# Substitutions in a nanobody against an Arthrobacter DUF1918 protein

The target is a DUF1918 domain-containing protein from Arthrobacter, and the sequence shown may be just one domain of it. The binding site is made mostly of strands, with a short helical turn and some loop residues.

Target sequence: MPSASTSPCRTNAPARRVRHISSIHRGDYVEARSGDHVYYRGEVRDTAPGLATLWLNDEESGMHTAVSTEDFTIWRTQR

The binder is a nanobody (VHH) of 124 residues.

Starting sequence: QVQLVESGGGLVQAGGSLRLSCAASGFTFSIILSGWYRQAPGKQRELVAAIESDGITDYGDSVKGRFTISRGNAKNTVYLQMNSLSVEDTAVYYCARVVRVRLPGGPPLSYEYWGQGTQVTVSS

Predicted starting complex, target first:
């Protein structure tokens, strides 16, 4: 693997699109994407399916972050 | 400067009711989501109730049917009406508000602001 993030795809921790937020549980790892860009990645802390919202601990910022599934697509991963 | 001020906590008998309030000021971005969280001793903080800007609500399973989140006039205050309280509801209750910020060329990003918390104690 290159020392910089130069890979065009994720070969070691593939992500799968989640279409139903109700199937996401506390402790799951997810990415929030807009287009091809990953904006948030981390452990799910809470969900509110009725609000199309989940909360995660974002790994890059370290912050508790509310994520709208109206603004982002959600992808389950294992990293 | 942003301020969230919780009020309405205290001691209440089991089976009783309590109403929490959260007044917001100093926000320069639109508040898109408001919520109440709680944390009991030795437990993780958990979502209790949330309300989005258009009025849709959601609740944690353990409080559904007993608690109601609502907004006051002008959207500056959010309430949590807590009915049929039990000792398991004893916790520090935190108000939180989510704002949306759009950076140039990107999707809206979310930021959370938290109050200092208000203690609710339910006696048997």
């Amino acid at each position: 693997m290159p020392s910089a993030s130069t890979s065009p795809c994720r070969t070691n921790a593939p992500a799968r699109r989640v279409r139903h937020i109700s199937s996401i549980h506390r402790g799951d790892y997810v990415e929030a994407r807009s287009g091809d860009h990953v904006y948030y990645r981390g452990e799910v802390r809470d969900t509110a399916p009725g609000l199309a919202t989940l909360w995660l601990n974002d790994e890059e910022s370290g912050m508790h972050t509310a994520v709208s599934t109206e603004d982002f697509t959600i992808w389950r991963t294992q990293r | 400067q942003v301020q969230l001020v919780e009020s309405g906590g205290g001691l209440v008998q089991a089976g009783g009711s309590l109403r929490l309030s959260c007044a917001a000021s100093g926000f320069t971005f639109s508040i898109i989501l408001s919520g109440w969280y709680r944390q009991a001793p030795g437990k993780q903080r958990e979502l209790v109730a949330a309300i989005e800007s258009d009025g849709i609500t959601d609740y944690g399973d353990s409080v559904k049917g007993r608690f109601t989140i609502s907004r006051g006039n002008a959207k500056n205050t959010v309430y949590l009406q807590m009915n049929s309280l039990s000792v398991e509801d004893t916790a520090v209750y935190y108000c939180a508000r989510v704002v949306r910020v759009r950076l140039p060329g990107g999707p809206p990003l979310s930021y959370e602001y938290w109050g200092q918390g208000t203690q609710v104690t339910v006696s048997s």

Numbering runs sequentially along each chain and follows no antibody scheme. All structures and binding outcomes here are computed rather than measured.

In the starting model, the binder's CDR2 loop meets the target's helical turn around Leu51. CDR1 and the framework contact target Trp55, while the long CDR3 spans the target from Trp55 and His64 to Tyr39, Asp71 and Phe72. Each variant is built on and compared with the baseline, meaning the best design so far.

## Variant 1: p.Arg100Lys and p.Pro107Val

Both substitutions lie in CDR3, where Arg100 forms a salt bridge with target Asp71 and Pro107 nestles against target Ser34, Tyr39 and Phe72. With this pair included, the binder is predicted to fall far short of the baseline.

The variant cannot be placed reliably on the target, so its contacts are unknown. Lysine keeps the positive charge, which makes the lost proline ring the likelier cause, although the pair does not separate the effects.

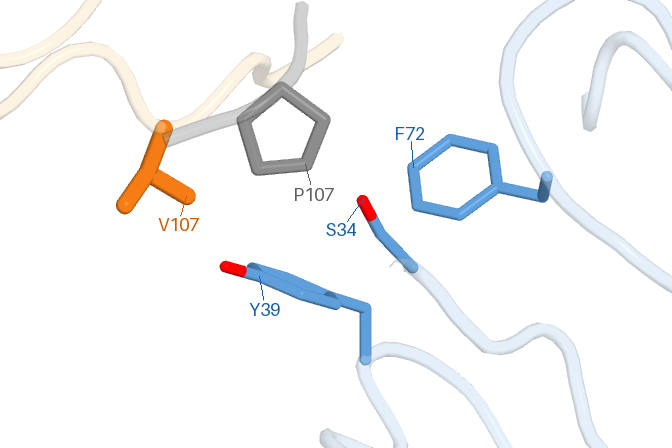
Binder p.Pro107Val is laid onto the earlier design's pose, with the old side chain gray, the new one orange, and target Ser34, Tyr39 and Phe72 blue. Each close-up shows one of several predicted models, with close polar atoms joined by dashes; the text goes by what most predictions agree on, which may be fewer bonds.

## Variant 2: p.Asp58Gln and p.Arg100Lys

In CDR2, Asp58 rests against target Ala48 and Leu51 and hydrogen-bonds to the backbone of target Gly50. Binder Arg100 pairs with target Asp71. Predicted binding after these substitutions is better than that of the baseline, and both are carried forward.

Gln58 and Lys100 make the same contacts as their predecessors, leaving the gain unexplained. Lysine is evidently acceptable here, which strengthens the suspicion against valine in variant 1.

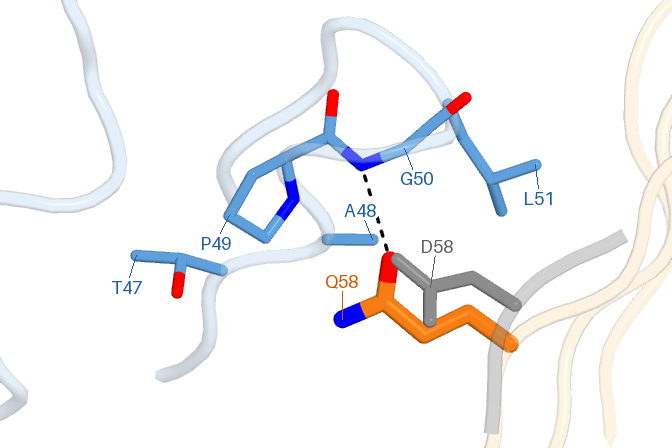
Binder p.Asp58Gln is shown with target Thr47, Ala48, Pro49, Gly50 and Leu51.

## Variant 3: p.Leu33Phe and p.Ala50Met

Leu33 in CDR1 lies against target Trp55, and Ala50 in CDR2 only grazes target Leu51. As for this pair, the binder is predicted to hold the target far more loosely.

No dependable binding arrangement emerges. Both side chains grow and may crowd the target surface between Leu51 and Trp55, but neither can be blamed alone.

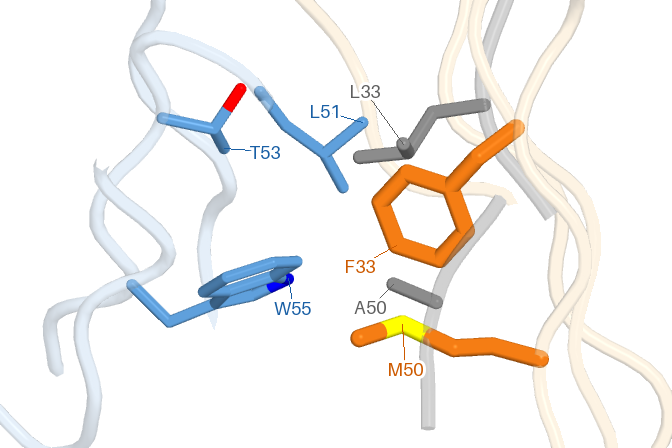
Binder p.Leu33Phe and p.Ala50Met appear beside target Leu51, Thr53 and Trp55.

## Variant 4: p.Ser110Ala

Ser110 in CDR3 sits against target Ala66. Computed against the baseline, the change to alanine is strongly negative for binding.

The binder's position on the target becomes uncertain. Because alanine is serine without the hydroxyl, that group probably supports the interface or the shape of the loop through hydrogen bonding.

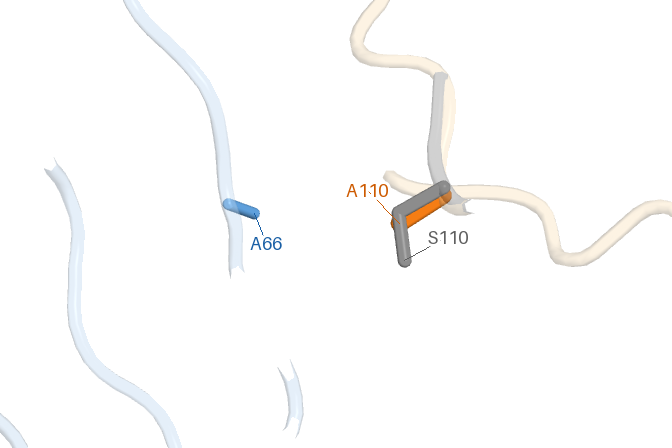
Binder p.Ser110Ala is shown next to target Ala66.

## Variant 5: p.Leu33Gln and p.Lys100Ser

Binder Leu33 contacts target Trp55, and binder Lys100 makes the salt bridge to target Asp71. Once both substitutions are in the sequence, affinity is expected to be much lower.

The modelled complex is too uncertain to supply new contacts. Glutamine brings a polar amide to a hydrophobic contact, and serine cannot form a salt bridge, so either change could account for the loss.

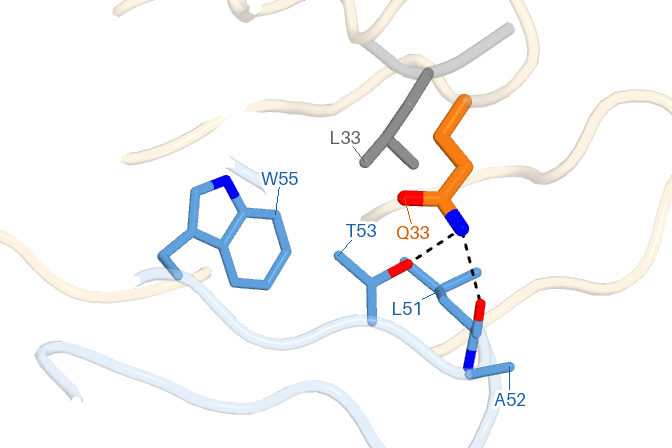
Binder p.Leu33Gln appears with target Leu51, Ala52, Thr53 and Trp55.

## Variant 6: p.Ile56Val and p.Leu109Trp

Ile56 in CDR2 leans on target Leu51, and Leu109 in CDR3 on target Tyr39. As long as both substitutions are included, the binder is predicted to underperform the baseline by a wide margin.

No trustworthy placement results. Valine removes only a methyl group, whereas tryptophan adds a bulky ring system. Crowding near target Tyr39 is therefore plausible, though not isolated.

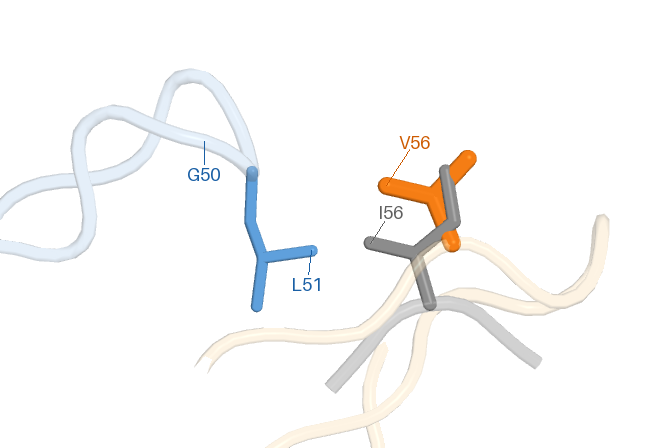
Binder p.Ile56Val is drawn beside target Gly50 and Leu51.

## Variant 7: p.Pro107Ser

Binder Pro107, which fits against target Ser34, Tyr39 and Phe72, now changes alone. Modelled binding after the substitution is far worse than that of the baseline.

The variant has no well-defined position on the target. Proline both restrains the backbone and offers a nonpolar ring to aromatic neighbours, and a small, polar serine probably does neither job.

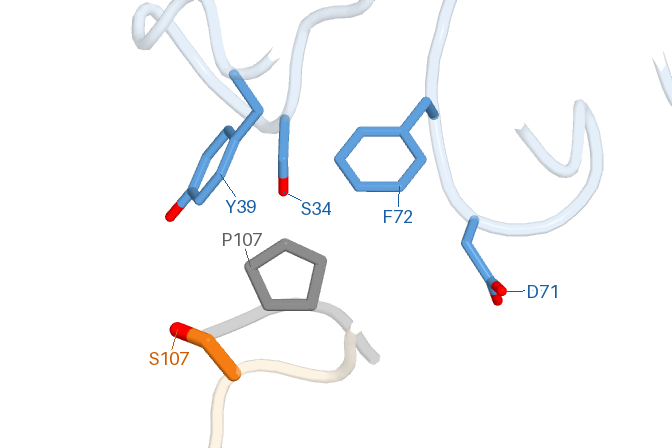
Binder p.Pro107Ser is laid onto the earlier design's pose, with target Ser34, Tyr39, Asp71 and Phe72.

## Variant 8: p.Pro108Ile and p.Glu112Asp

In CDR3, Pro108 touches target Asp71. Binder Glu112 lies against target His64 and Ala66 and hydrogen-bonds to target Trp55, His64 and the Ala66 backbone. For this pair, the prediction is much looser binding.

New contacts cannot be assigned with confidence. Aspartate keeps the charge but may be too short to reach the same partners, while isoleucine may loosen the loop.

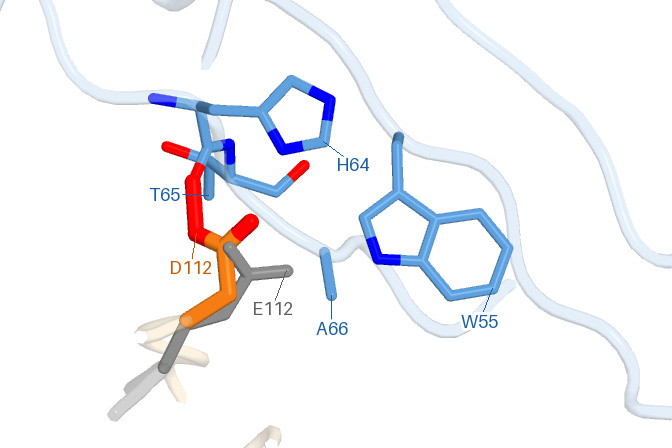
Binder p.Glu112Asp is shown with target Trp55, His64, Thr65 and Ala66.

## Variant 9: p.Ala50Gly and p.Leu109Val

Binder Ala50 brushes target Leu51, and binder Leu109 rests on target Tyr39. Set against the baseline, the computed effect of these substitutions on binding is strongly negative.

The binder does not settle into a reliable placement. Glycine may make the start of CDR2 too flexible, and valine may fall short of the target tyrosine.

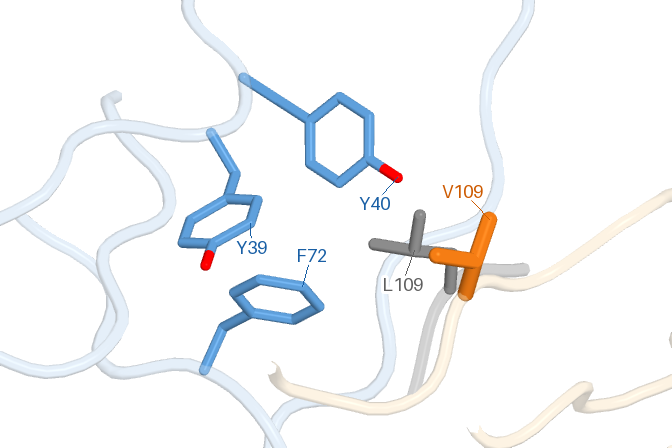
Binder p.Leu109Val appears with target Tyr39, Tyr40 and Phe72.

## Variant 10: p.Leu109Val

Binder Leu109, the neighbour of target Tyr39, becomes valine while binder Ala50 stays. Once this substitution is in the sequence, predicted affinity is lower.

Val109 loses the contact with target Tyr39 and only skims target Tyr40. Elsewhere, binder Gln58 gains a hydrogen bond to the backbone of target Thr47, but binder Glu112 no longer presses against target His64. Leucine's reach appears useful. Since this loss is smaller than in variant 9, the glycine probably does additional harm there.

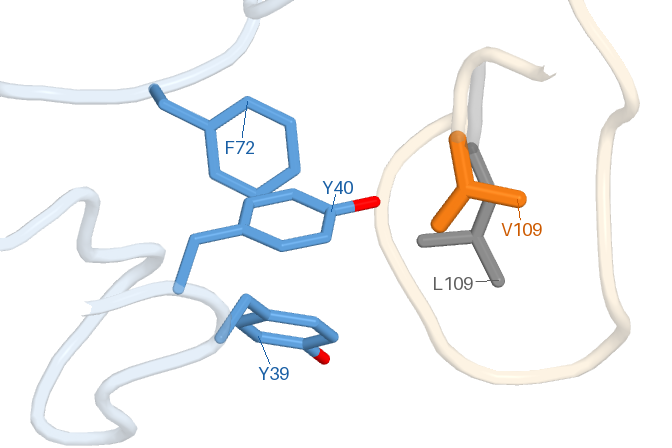
Binder p.Leu109Val is drawn near target Tyr39, Tyr40 and Phe72.

## Variant 11: p.Lys100Gln and p.Glu112Ile

Binder Lys100 pairs with target Asp71, while binder Glu112 hydrogen-bonds to target Trp55, His64 and the Ala66 backbone. With both substitutions included, the binder is expected to trail far behind the baseline.

No credible complex is obtained. Glutamine lacks the charge for a salt bridge and isoleucine's side chain cannot hydrogen-bond, so CDR3 may lose its grip at both places.

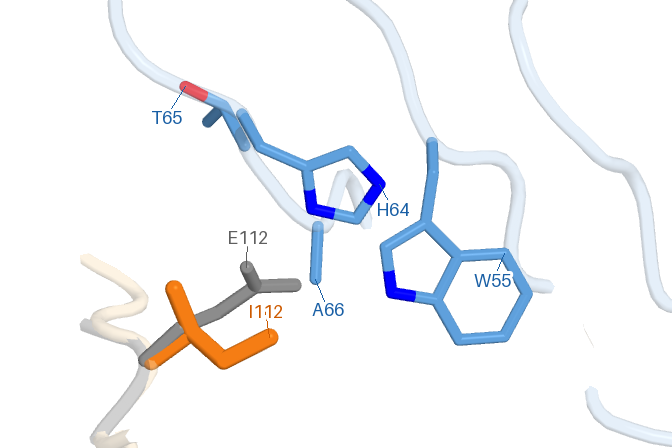
Binder p.Glu112Ile is laid onto the earlier design's pose, with target Trp55, His64, Thr65 and Ala66.

## Variant 12: p.Thr57Ala

Thr57 in CDR2 makes only glancing contact with target Leu51. Predicted binding after the change to alanine is better than that of the baseline, so Ala57 joins Gln58 and Lys100 in the new baseline.

Ala57 is just as peripheral, but binder Leu33 gains contact with target Thr53. The benefit may be indirect, with a smaller side chain letting the neighbouring loops settle differently.

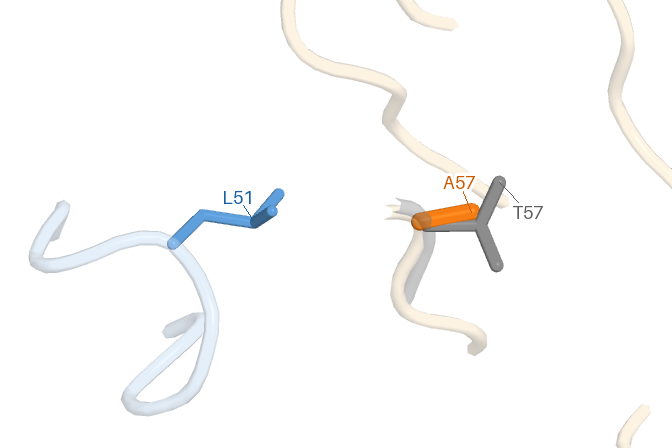
Binder p.Thr57Ala is shown beside target Leu51.

## Variant 13: p.Pro107Asn and p.Ser110Gly

Binder Pro107 still meets target Ser34, Tyr39 and Phe72, and in this baseline binder Ser110 hydrogen-bonds to the backbone of target Ala66. As for these substitutions, modelled binding is far looser.

The arrangement of the complex is unresolved. The pair removes both the proline ring and the serine hydroxyl, and variants 7 and 4 suggest that either loss could suffice.

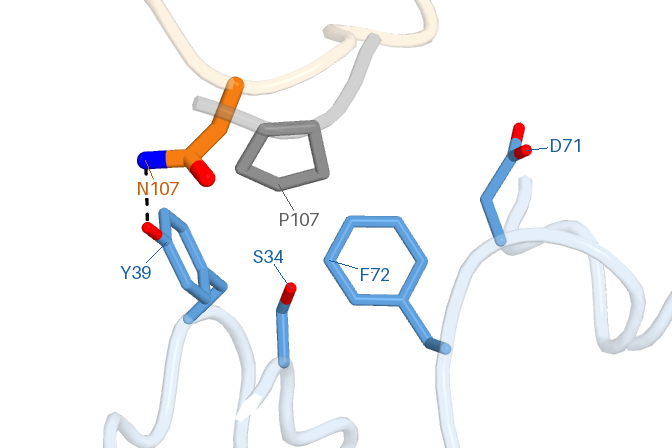
Binder p.Pro107Asn appears with target Ser34, Tyr39, Asp71 and Phe72.

## Variant 14: p.Pro107His and p.Ser110Ile

Larger residues now replace binder Pro107, beside the target's Tyr39 and Phe72 rings, and binder Ser110, at the target's Ala66 backbone. Computed against the baseline, the outcome is strongly negative for binding.

Again the binder cannot be positioned reliably. Added bulk apparently does not make up for the proline's shape and the serine's hydroxyl when both are gone.

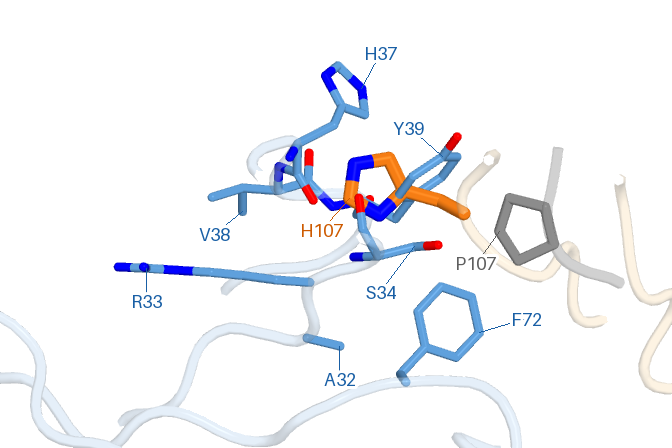
Binder p.Pro107His is laid onto the earlier design's pose, with target residues including Ser34, His37, Tyr39 and Phe72.

## Variant 15: p.Glu112Tyr

Binder Glu112 hydrogen-bonds to target Trp55 and His64 and lies against target His64 and Ala66. Once tyrosine takes its place, affinity is predicted to be much lower.

No firm picture of the new contacts emerges. This substitution isolates the position and suggests that glutamate's flexible, acidic side chain suits the target's ring NH groups better than a bulky phenol does. A need for both charge and reach would also fit variants 8 and 11.

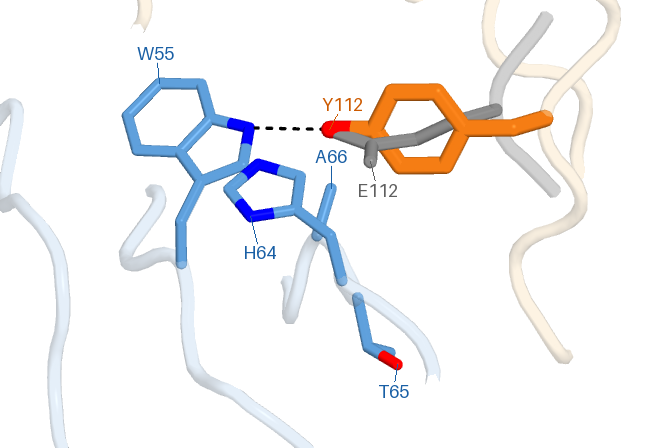
Binder p.Glu112Tyr is drawn with target Trp55, His64, Thr65 and Ala66.

## Variant 16: p.Pro108Leu

Pro108 in CDR3 rests against target Asp71. As long as leucine replaces it, the binder is predicted to underperform the baseline.

Leu108 keeps that contact, but binder Glu112 loses its close fit against target His64. This distant effect suggests that the proline helps hold CDR3 in shape.

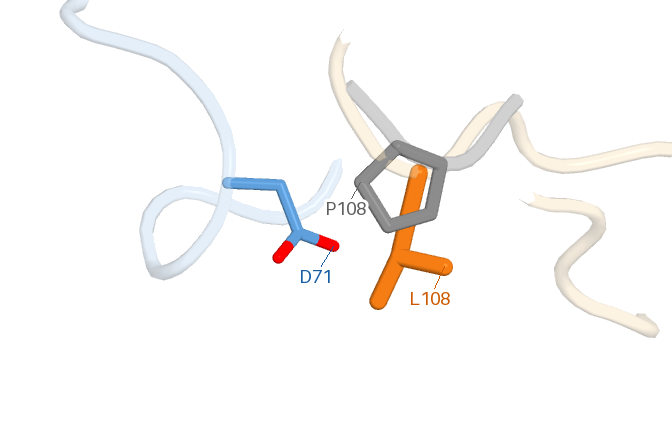
Binder p.Pro108Leu is shown next to target Asp71.

## Variant 17: p.Ile56Lys and p.Gln58Asp

Binder Ile56 touches target Leu51. Binder Gln58, which here returns to the starting aspartate, contacts target Ala48, Leu51 and the Gly50 backbone. Predicted binding after these substitutions is better than that of the baseline, and both are kept.

Lys56 and Asp58 preserve those contacts, lysine presumably through its hydrocarbon stem. Binder Ala50 now meets target Trp55, the backbone of binder Ser110 hydrogen-bonds to target Tyr40, and binder Glu112 regains its hydrogen bond to the target's Ala66 backbone. Packing is lost between binder Leu33 and target Thr53, and between binder Glu112 and target Ala66. A small shift across the interface may explain the gain, but neither substitution can take sole credit.

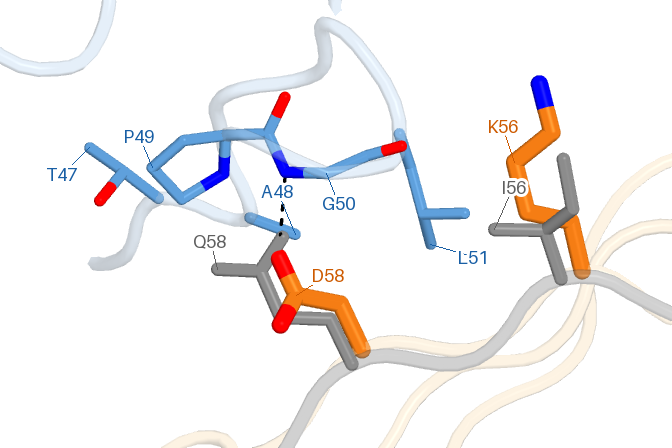
Binder p.Gln58Asp and p.Ile56Lys appear with target Thr47, Ala48, Pro49, Gly50 and Leu51.

## Variant 18: p.Ala50Tyr and p.Leu109Phe

Binder Ala50 sits against target Trp55, and binder Leu109 against target Tyr39. For this aromatic pair, the prediction is looser binding than the baseline's.

Tyr50 still meets target Trp55, but Phe109 leaves target Tyr39 and merely brushes target Tyr40. Binder Leu33 gains contact with target Leu51 and Thr53. However, binder Ser110 loses its hydrogen bonds to target Tyr40 and Ala66, and binder Glu112 loses its packing against target His64. One or both rings may nudge CDR3 out of place.

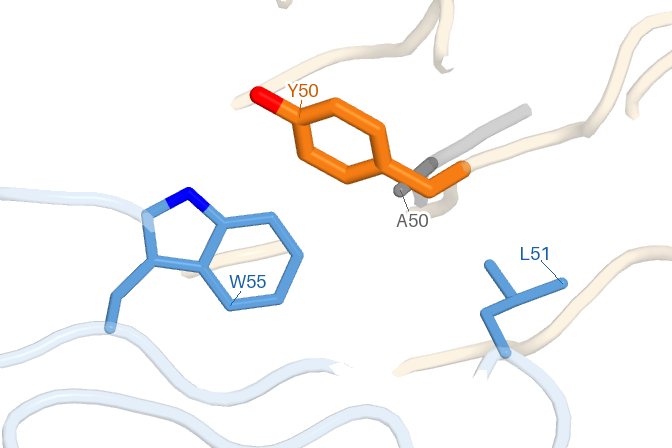
Binder p.Ala50Tyr is shown with target Leu51 and Trp55.

## The resulting design

The best design is variant 17, whose predicted binding is far better than that of the start and whose interface is modelled with confidence. It carries p.Ile56Lys, p.Thr57Ala and p.Arg100Lys, with position 58 back at aspartate.

Final sequence: QVQLVESGGGLVQAGGSLRLSCAASGFTFSIILSGWYRQAPGKQRELVAAIESDGKADYGDSVKGRFTISRGNAKNTVYLQMNSLSVEDTAVYYCARVVKVRLPGGPPLSYEYWGQGTQVTVSS

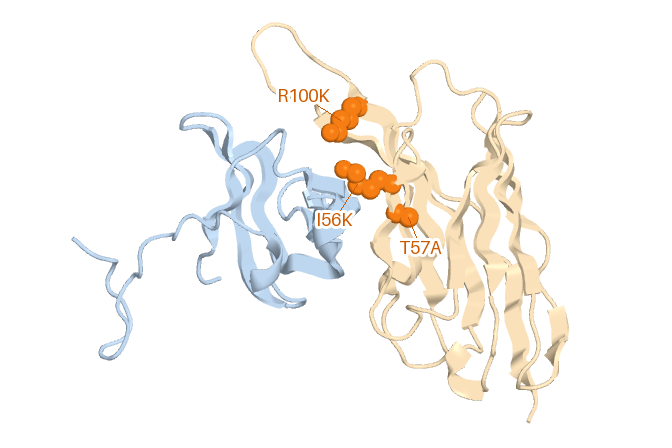
The whole final complex is shown with the target pale blue, the binder pale orange, and the side chains that differ from the start as orange spheres.

## What this target wants from a binder

The clearest preferences lie in CDR3. The predictions favor binder Pro107 against target Tyr39 and Phe72, the hydroxyl of binder Ser110 near the target's Ala66 backbone, and binder Glu112 reaching target Trp55 and His64. A lone substitution at each brings a large predicted loss. Binder Pro108 and Leu109 are also favored, probably for loop shape and for fit against target Tyr39. A positive residue at binder position 100 complements target Asp71, although that charge is never removed on its own.

Around the target's Leu51 and Trp55, the predictions favor leucine at binder position 33, alanine at 50 and 57, and Lys56 together with Asp58, though glutamine also serves at 58. Except at position 57, this evidence comes from paired substitutions. The framework adds contacts that no variant tests: binder Tyr37, Leu47 and Trp114 gather around target Trp55 and His64, and binder Gln44 and the backbone of binder Arg45 hydrogen-bond to the target's own Arg45.

The predictions argue against replacing the prolines at binder positions 107 and 108, removing the polar groups at 110 and 112, or markedly resizing the side chains at 33, 50 and 109. They favor preserving the CDR3 contacts and making adjustments along the binder's CDR2 edge, at positions 56 to 58.